The target is an integrase from Ruegeria: MTEHHETSAHYKRVLFTLGRYRVAVCKDDLQWLFQQRVTVRTCAGARWRNLGYCTTRNALLRFQHRFLGVSSPELAALPDTFKAGGWN

The starting antibody Fv, with heavy (HC) and light (LC) chains each numbered sequentially: VH: QVQLQQSGAELVRPGASVTLSCKASGYDFDYHLIHWVKQTPVHGLEWIGTIILVYDNPAYNQKFKGKAILTAGKSSSTAYMELRSLTSEDSAVYYCTGEKYVLQYWGQGTLVTVSA VL: DVVMTQTPLSLPVSLGDQASISCRSSQSLRSGDGINFLHWYLQKPGQSPNLLIYKASNRASGVPDRFSGSGSGTDFTLKISRVEAEDLGVYFCSQFLHTTPTFGGGTKLEIK

Predicted starting complex, target first:
Amino acid sequence: MTEHHETSAHYKRVLFTLGRYRVAVCKDDLQWLFQQRVTVRTCAGARWRNLGYCTTRNALLRFQHRFLGVSSPELAALPDTFKAGGWN
Amino acid sequence: QVQLQQSGAELVRPGASVTLSCKASGYDFDYHLIHWVKQTPVHGLEWIGTIILVYDNPAYNQKFKGKAILTAGKSSSTAYMELRSLTSEDSAVYYCTGEKYVLQYWGQGTLVTVSA
Amino acid sequence: DVVMTQTPLSLPVSLGDQASISCRSSQSLRSGDGINFLHWYLQKPGQSPNLLIYKASNRASGVPDRFSGSGSGTDFTLKISRVEAEDLGVYFCSQFLHTTPTFGGGTKLEIK
Repeated sequence: MTEHHETSAHYKRVLFTLGRYRVAVCKDDLQWLFQQRVTVRTCAGARWRNLGYCTTRNALLRFQHRFLGVSSPELAALPDTFKAGGWN
Repeated sequence: QVQLQQSGAELVRPGASVTLSCKASGYDFDYHLIHWVKQTPVHGLEWIGTIILVYDNPAYNQKFKGKAILTAGKSSSTAYMELRSLTSEDSAVYYCTGEKYVLQYWGQGTLVTVSA
Repeated sequence: DVVMTQTPLSLPVSLGDQASISCRSSQSLRSGDGINFLHWYLQKPGQSPNLLIYKASNRASGVPDRFSGSGSGTDFTLKISRVEAEDLGVYFCSQFLHTTPTFGGGTKLEIK
């Protein structure tokens, strides 16, 4: 699988991290990813597991509530629906 | 290293507006959030709002809606805060703070003094 | 909004003393995965706030081990085992877990 750079510790399109969760933008700039850090027994660092693919802020909010039980100011600063960031 | 460089001190009259800036440098700034925080002796530290620079999209503390307007210049890696209809209660030091994992990076602060 | 109450407001000490600062939140800062999202900052005179402790008990890079954080849920404590002159300033707790981030009112650590 060559399309899994989004799960790398070094992935660049990370909007924010909260504890062992983060919100990132998929490599095609089409949707948000809600991801969980997976602890590994190596010096290479953590990997990230995709828990959800979201095109709305409300969908991300549901993931954050499910896994963290709160809503954070970072999510409130997202547009209501996914918007391309124009990454280069 | 991420660095946040804020614009210089402002001496302004009541009723005017002022725009403060916060320029980020270092790697991966396009993925960062910028928070704005007000500091006064009376109220301590108060969160004003948050902006995601790549989207130029803000969220506000309800207390500061209408007072503060947050915008971003993605190509310049700069966050802006306009403070409107200034009164003496707006005299404060204003910080921007950047987040990669925690609020680790703070600008040097901008003193705004509102005086007749 | 989550109210963050710090005590004491002023903490006069002699150099070498142990210092203890309390922060209480009106709502739990413990997330569903068990992490406490309470952070401590020090603002030295004339400077911006600097991160000392994140997630209740983790020292930020470069912070001496005389600083320690503890607590869970709604009650948190920052301890300094032996106060040095460079530790003087105002200490703040904060939370950025709930929709509106809030800060404690600050504790000024100063020489008797």

No experiment stands behind these structures or binding outcomes; all are predictions.

## Mutant 1

Modeled here are HC Y27F and D28R with LC F96D and L97Y, which appear to impair binding severely relative to the starting design, our first incumbent. LC L97 originally rests on target V70, while the other replaced residues make glancing contact at most. The mutant cannot be placed reliably, so its contacts offer no explanation.

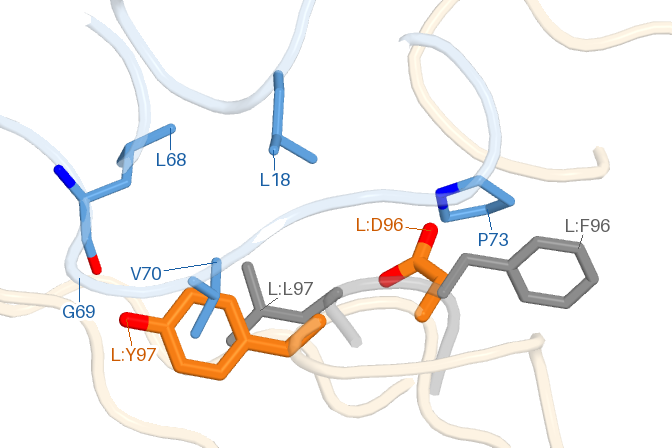
LC L97Y and F96D overlaid on the incumbent's pose near target V70 and P73, with old side chains gray, new ones orange and target residues blue. Throughout, dashed lines are the polar contacts of just the one model drawn; only those that persist from model to model count as bonds in the text.

## Mutant 2

Computationally, the binder carrying HC Y31F and LC L97I compares favorably with the incumbent. In CDR-L3, isoleucine keeps the contact with target V70, and the backbones of LC I97 and H98 now hydrogen-bond to that of target S71. A β-branched residue may suit this extended backbone pairing. HC F31 gives up the tyrosine's contacts with target R13, V14 and W87, which seem dispensable. Both changes carry forward.

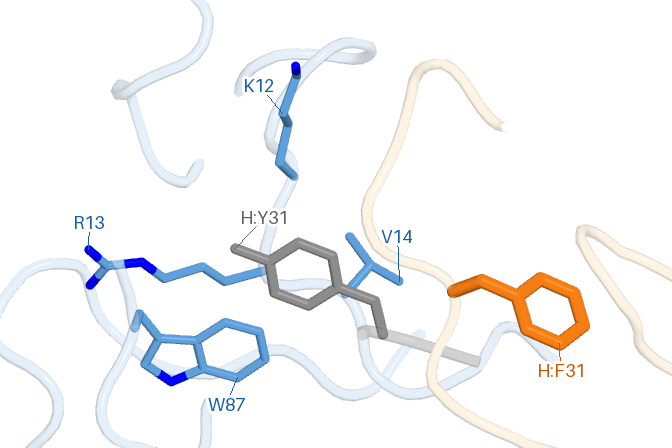
HC Y31F beside target R13, V14 and W87.

## Mutant 3

HC I52M and Y55F are predicted to weaken binding. In CDR-H2, methionine keeps target A77 and L78 and adds L15. HC F55 still lies against target L15, W32, L78 and P79, but the tyrosine's hydrogen bonds to target W32 and K83 disappear. This suggests that the largely hydrophobic pocket also needs a polar partner, though neither change is tested alone.

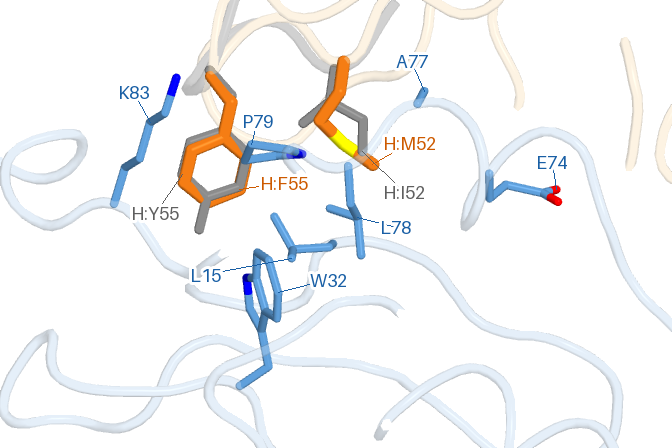
HC Y55F and I52M among target L15, W32, L78 and K83.

## Mutant 4

Where HC Y55H and LC F37S are made, predicted affinity slips. The smaller histidine touches only target P79 and W87 and makes none of the tyrosine's hydrogen bonds. In CDR-L1, serine loses the phenylalanine's hold on target L18 and G19. New CDR-H1 contacts apparently cannot repay the loss of packing on both chains.

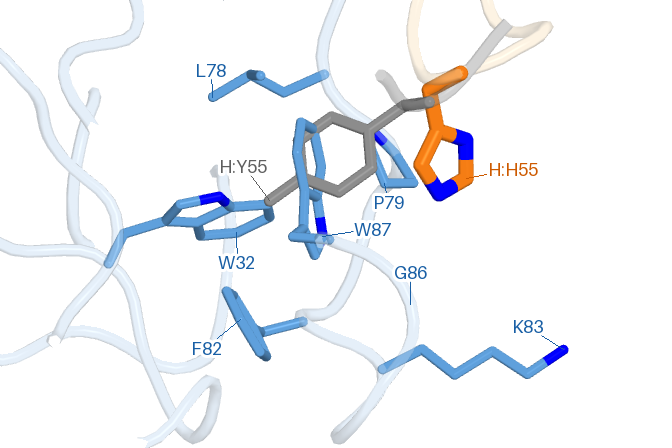
HC Y55H with target W32, P79, K83 and W87.

## Mutant 5

Owing to HC H32D and T50S, the modeled complex weakens sharply. HC H32 lies against target L15 and W87, whereas aspartate only grazes L15, and neighboring HC L33 loses target F16. HC position 50 is marginal before and after. A carboxylate is plausibly a poor substitute for a ring on this nonpolar surface.

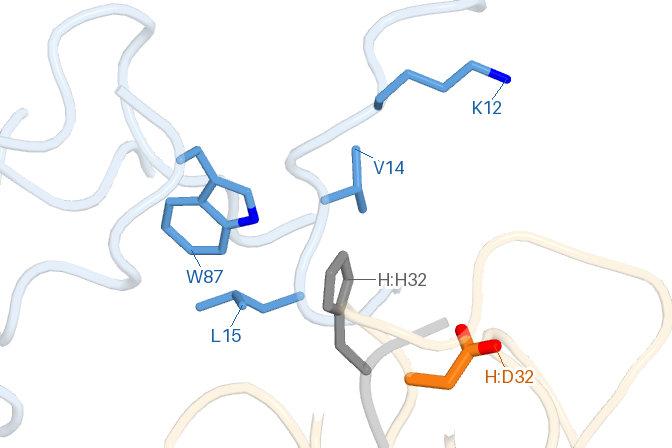
HC H32D near target L15 and W87.

## Mutant 6

The mutant with HC D30Q, H32V and Y55D plus LC G32Y seems, by prediction, to bind far less strongly than the incumbent. The original HC residues engage target K12, W87 and the W32 pocket, and LC G32 bonds to the target L68 backbone. No dependable pose emerges, so the cost of placing aspartate in a hydrophobic pocket is only a conjecture.

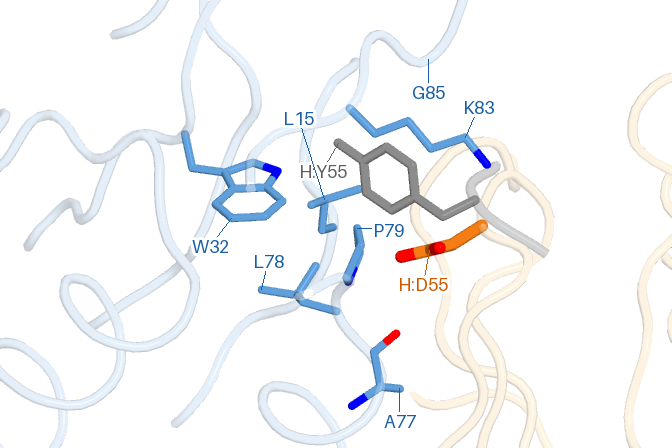
HC Y55D overlaid on the incumbent's pose, near target L15, W32 and L78.

## Mutant 7

HC Y55W and LC H98L, modeled together, appear to impair binding. Tryptophan occupies the pocket, reaches target V25 and keeps a hydrogen bond to the K83 backbone, but loses the one to W32. Elsewhere, HC L33 leaves target F16. LC L98 preserves the backbone bond to target S71. Extra ring surface seems not to replace tyrosine's polar fit.

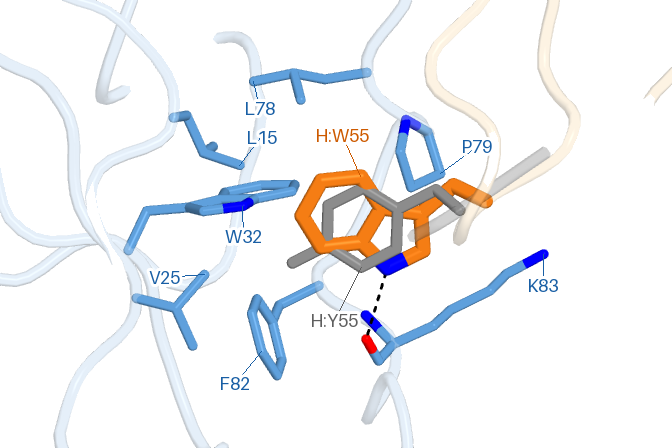
HC Y55W among target V25, W32 and K83.

## Mutant 8

In the calculation, the binder carrying HC D30M and LC D33M compares unfavorably with the incumbent. LC D33 forms a salt bridge with target R20 and leans on Y21; neutral methionine loses the bridge and merely brushes Y21 and F67. HC position 30 trades target K12 for W87. The lost charge pairing is a likely contributor.

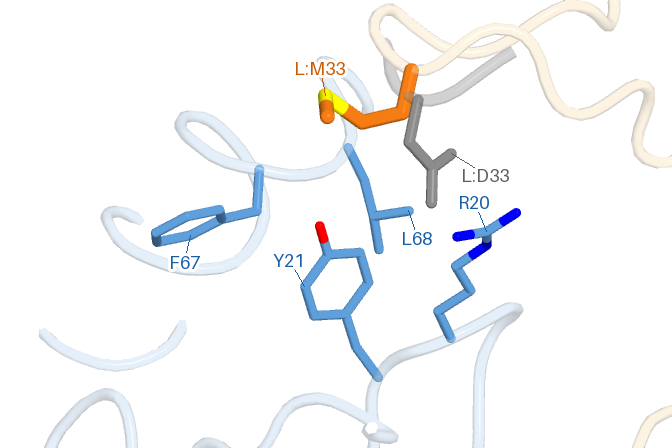
LC D33M beside target R20, Y21 and F67.

## Mutant 9

HC H35K, Y55M and N57R with LC G32F are predicted to weaken binding greatly. HC M55 makes none of the tyrosine's hydrogen bonds. At HC position 57, an amide bonded to the backbone of target A77 and L78 becomes a positive charge close to the target's own R57. These costs probably outweigh a new salt bridge from HC K35 to target E74 and the packing of LC F32 along target R66 to G69.

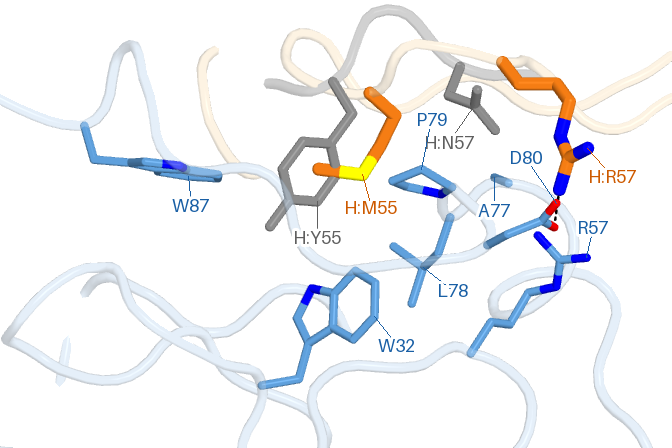
HC Y55M and N57R with target W32, R57, A77 and L78.

## Mutant 10

With HC L33F and N57D in place, computed affinity falls. HC F33 adds target L15 and A77 to its contacts with F16 and E74, but HC I52 loses target L78, perhaps through crowding. HC D57 still touches target P79 but no longer bonds to the backbone of A77 and L78, as expected of a side chain without a hydrogen-bond donor.

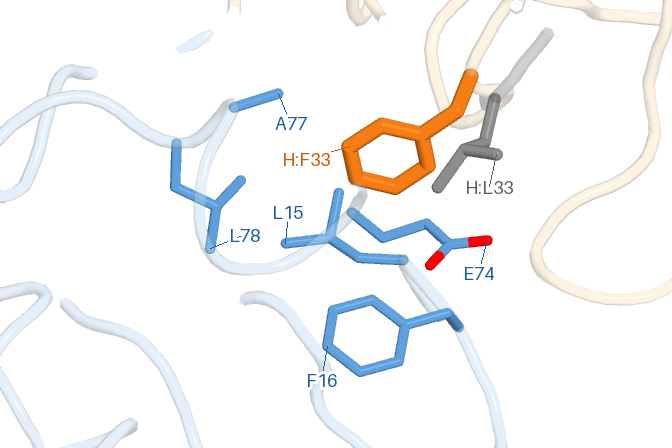
HC L33F among target L15, F16, E74 and A77.

## Mutant 11

HC L33T and Y55W with LC F37L and P101Y leave the predicted complex much weaker. Tryptophan again lacks the hydrogen bond to target W32. HC T33 largely withdraws from target F16 and E74, and LC L37 keeps target L18 but loses G19. LC Y101 meets target P73 as proline does. Several modest losses may be adding up.

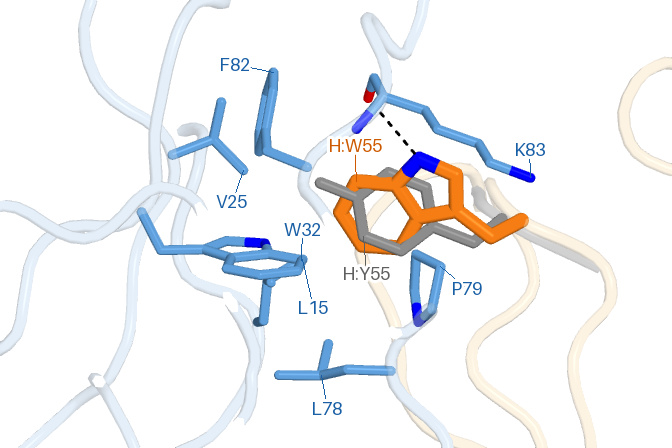
HC Y55W with target L15, W32, P79 and K83.

## Mutant 12

The mutant combining HC L33V, I52F and E99D with LC G32R is expected to bind more strongly than the incumbent. HC F52 keeps target A77 and L78 and extends to L15, F16 and E74. The smaller HC V33 relinquishes target F16, possibly making room for that ring. Shortening HC E99 to aspartate removes a close approach between its negative charge and target E74.

LC R32 retains glycine's backbone bond to target L68, lies along F67 and L68, and donates hydrogen bonds to the backbone of H65 and R66. Packing, reduced repulsion and polar contacts could each help, but their shares cannot be separated. All four changes carry forward.

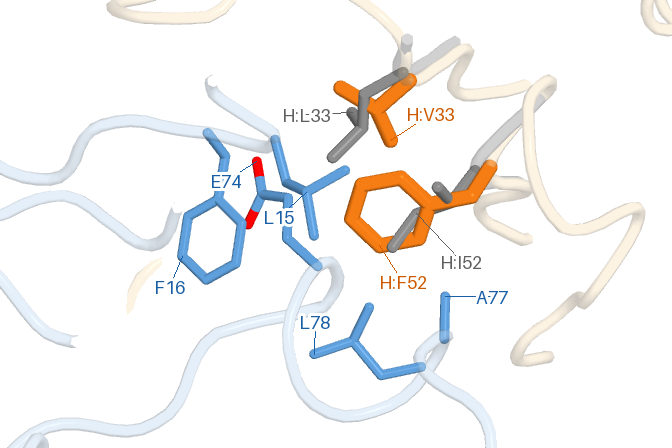
HC I52F and L33V among target L15, F16, E74, A77 and L78.

## Mutant 13

This model contains HC K100H with LC R32Y, I97E and P101L, and binding appears badly impaired. LC Y32 covers target R66 to G69 but lacks arginine's hydrogen bonds to H65 and R66. Backbone pairing also disappears between HC position 100 and target T17, and between LC position 97 and target S71. LC L101 only skims target P73, where proline sits snugly. The interface seems to loosen at several sites at once.

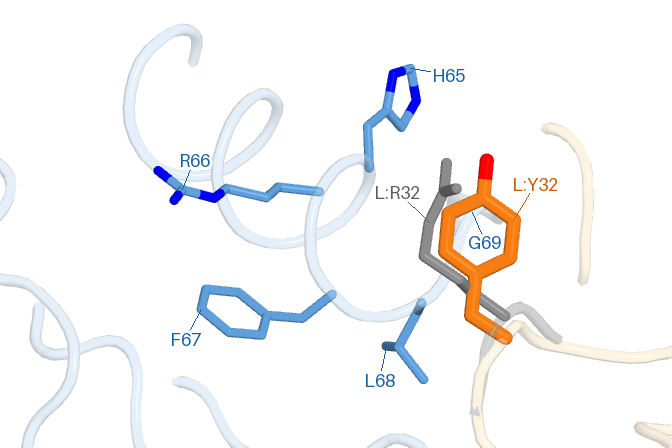
LC R32Y alongside target H65, R66, F67 and L68.

## Mutant 14

Computationally, HC F52L, Y55F and A59I with LC F96Y compare very unfavorably with the incumbent. HC L52 retreats to target A77 and L78, while HC F55 loses target W32 and K83. The other two positions engage the target much as before. The likeliest reading is that neighboring CDR-H2 anchors weaken together.

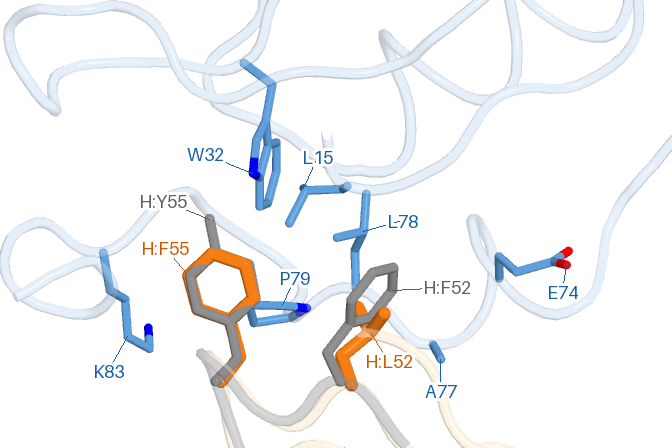
HC Y55F and F52L with target L15, W32, A77, L78 and K83.

## Mutant 15

HC H32Y, F52L and N57D with LC D33N are predicted to weaken binding drastically. In the incumbent, HC H32 and N57 hydrogen-bond to the target backbone at K12 and A77, respectively, HC F52 covers the patch around target F16, and LC D33 is now peripheral. The mutant's placement is too uncertain to show which contacts fail.

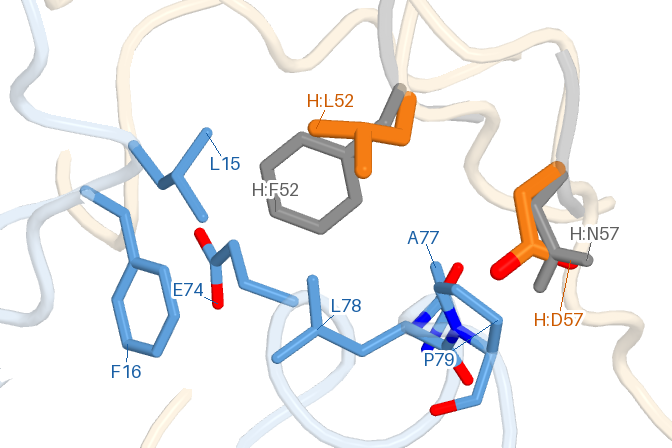
HC F52L and N57D overlaid on the incumbent's pose, near target F16, A77 and P79.

## Mutant 16

Where HC F52L and Y55R join LC D33N and I97V, modeled affinity drops. HC R55 leaves the pocket for target G86 and W87. HC L52 also reaches target W87 but loses L15, F16 and E74. LC N33 stays peripheral, and β-branched LC V97 keeps isoleucine's contacts with target V70 and S71, which points toward the HC changes as the cause.

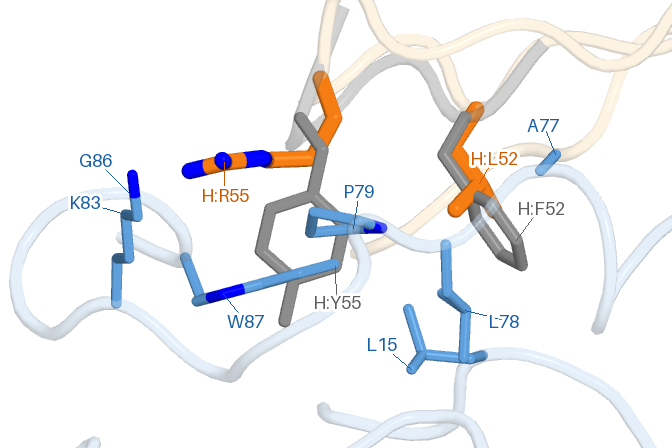
HC Y55R and F52L with target L15, L78, G86 and W87.

## Mutant 17

Owing to HC Y101G with LC S31A, D33N and I97L, the computed complex weakens. Glycine removes the CDR-H3 ring that rests on target T17. LC L97 touches target V70 but lacks the backbone bond to S71, as in the starting design. LC A31 still meets target L68 and LC N33 remains marginal, so the lost ring and backbone bond are the more plausible causes.

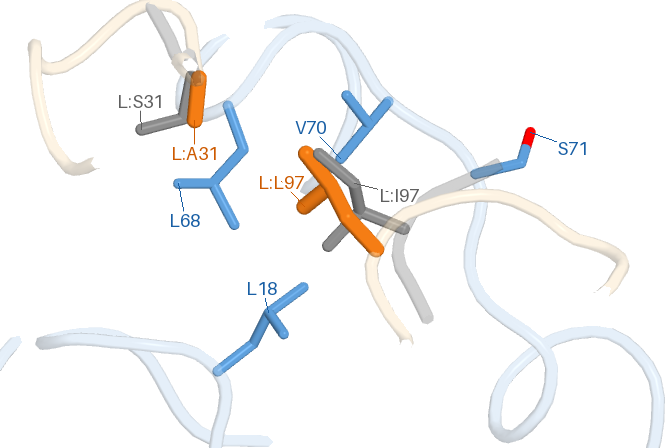
LC I97L and S31A near target L68, V70 and S71.

## What the predictions favor

The best design is mutant 12, predicted to bind far better than the start. It carries HC Y31F, L33V, I52F and E99D with LC G32R and L97I.

Its sequence: VH: QVQLQQSGAELVRPGASVTLSCKASGYDFDFHVIHWVKQTPVHGLEWIGTIFLVYDNPAYNQKFKGKAILTAGKSSSTAYMELRSLTSEDSAVYYCTGDKYVLQYWGQGTLVTVSA VL: DVVMTQTPLSLPVSLGDQASISCRSSQSLRSRDGINFLHWYLQKPGQSPNLLIYKASNRASGVPDRFSGSGSGTDFTLKISRVEAEDLGVYFCSQFIHTTPTFGGGTKLEIK

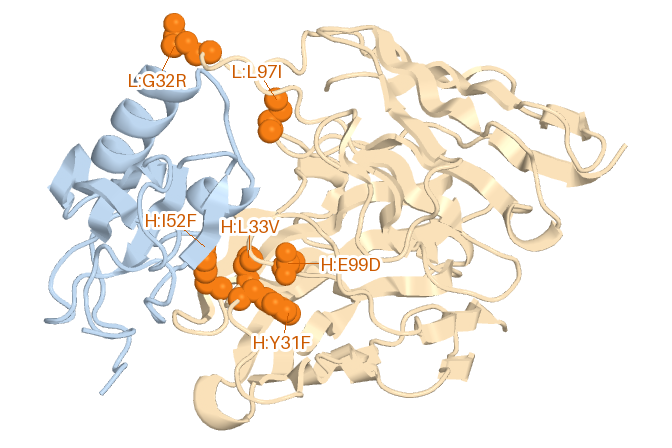
The final complex, with the target pale blue, the binder pale orange and side chains that differ from the start as orange spheres.

Because every mutant combines changes, single-position preferences are inferences. The predictions favor an aromatic core in CDR-H2. HC F52 spans target L15, F16, A77 and L78, while HC Y55 combines hydrophobic packing with hydrogen bonds to target W32 and K83. Every mutant replacing that tyrosine fares worse, even with phenylalanine or tryptophan. Around this core, the models favor a neutral hydrogen-bond donor at HC N57, histidine at HC position 32, a compact HC V33 beside HC F52, and the shorter acid at HC position 99.

On the light chain, they favor LC R32 for reaching the target backbone at H65 and R66, and a β-branched hydrophobic residue at LC position 97 against target V70 and S71. They also favor keeping the rings of LC F37, LC P101 and HC Y101 on target L18, P73 and T17, respectively.

The predictions argue against charge in the HC Y55 pocket, like charges near target R57 or E74, and giving up hydrogen bonds in exchange for extra bulk.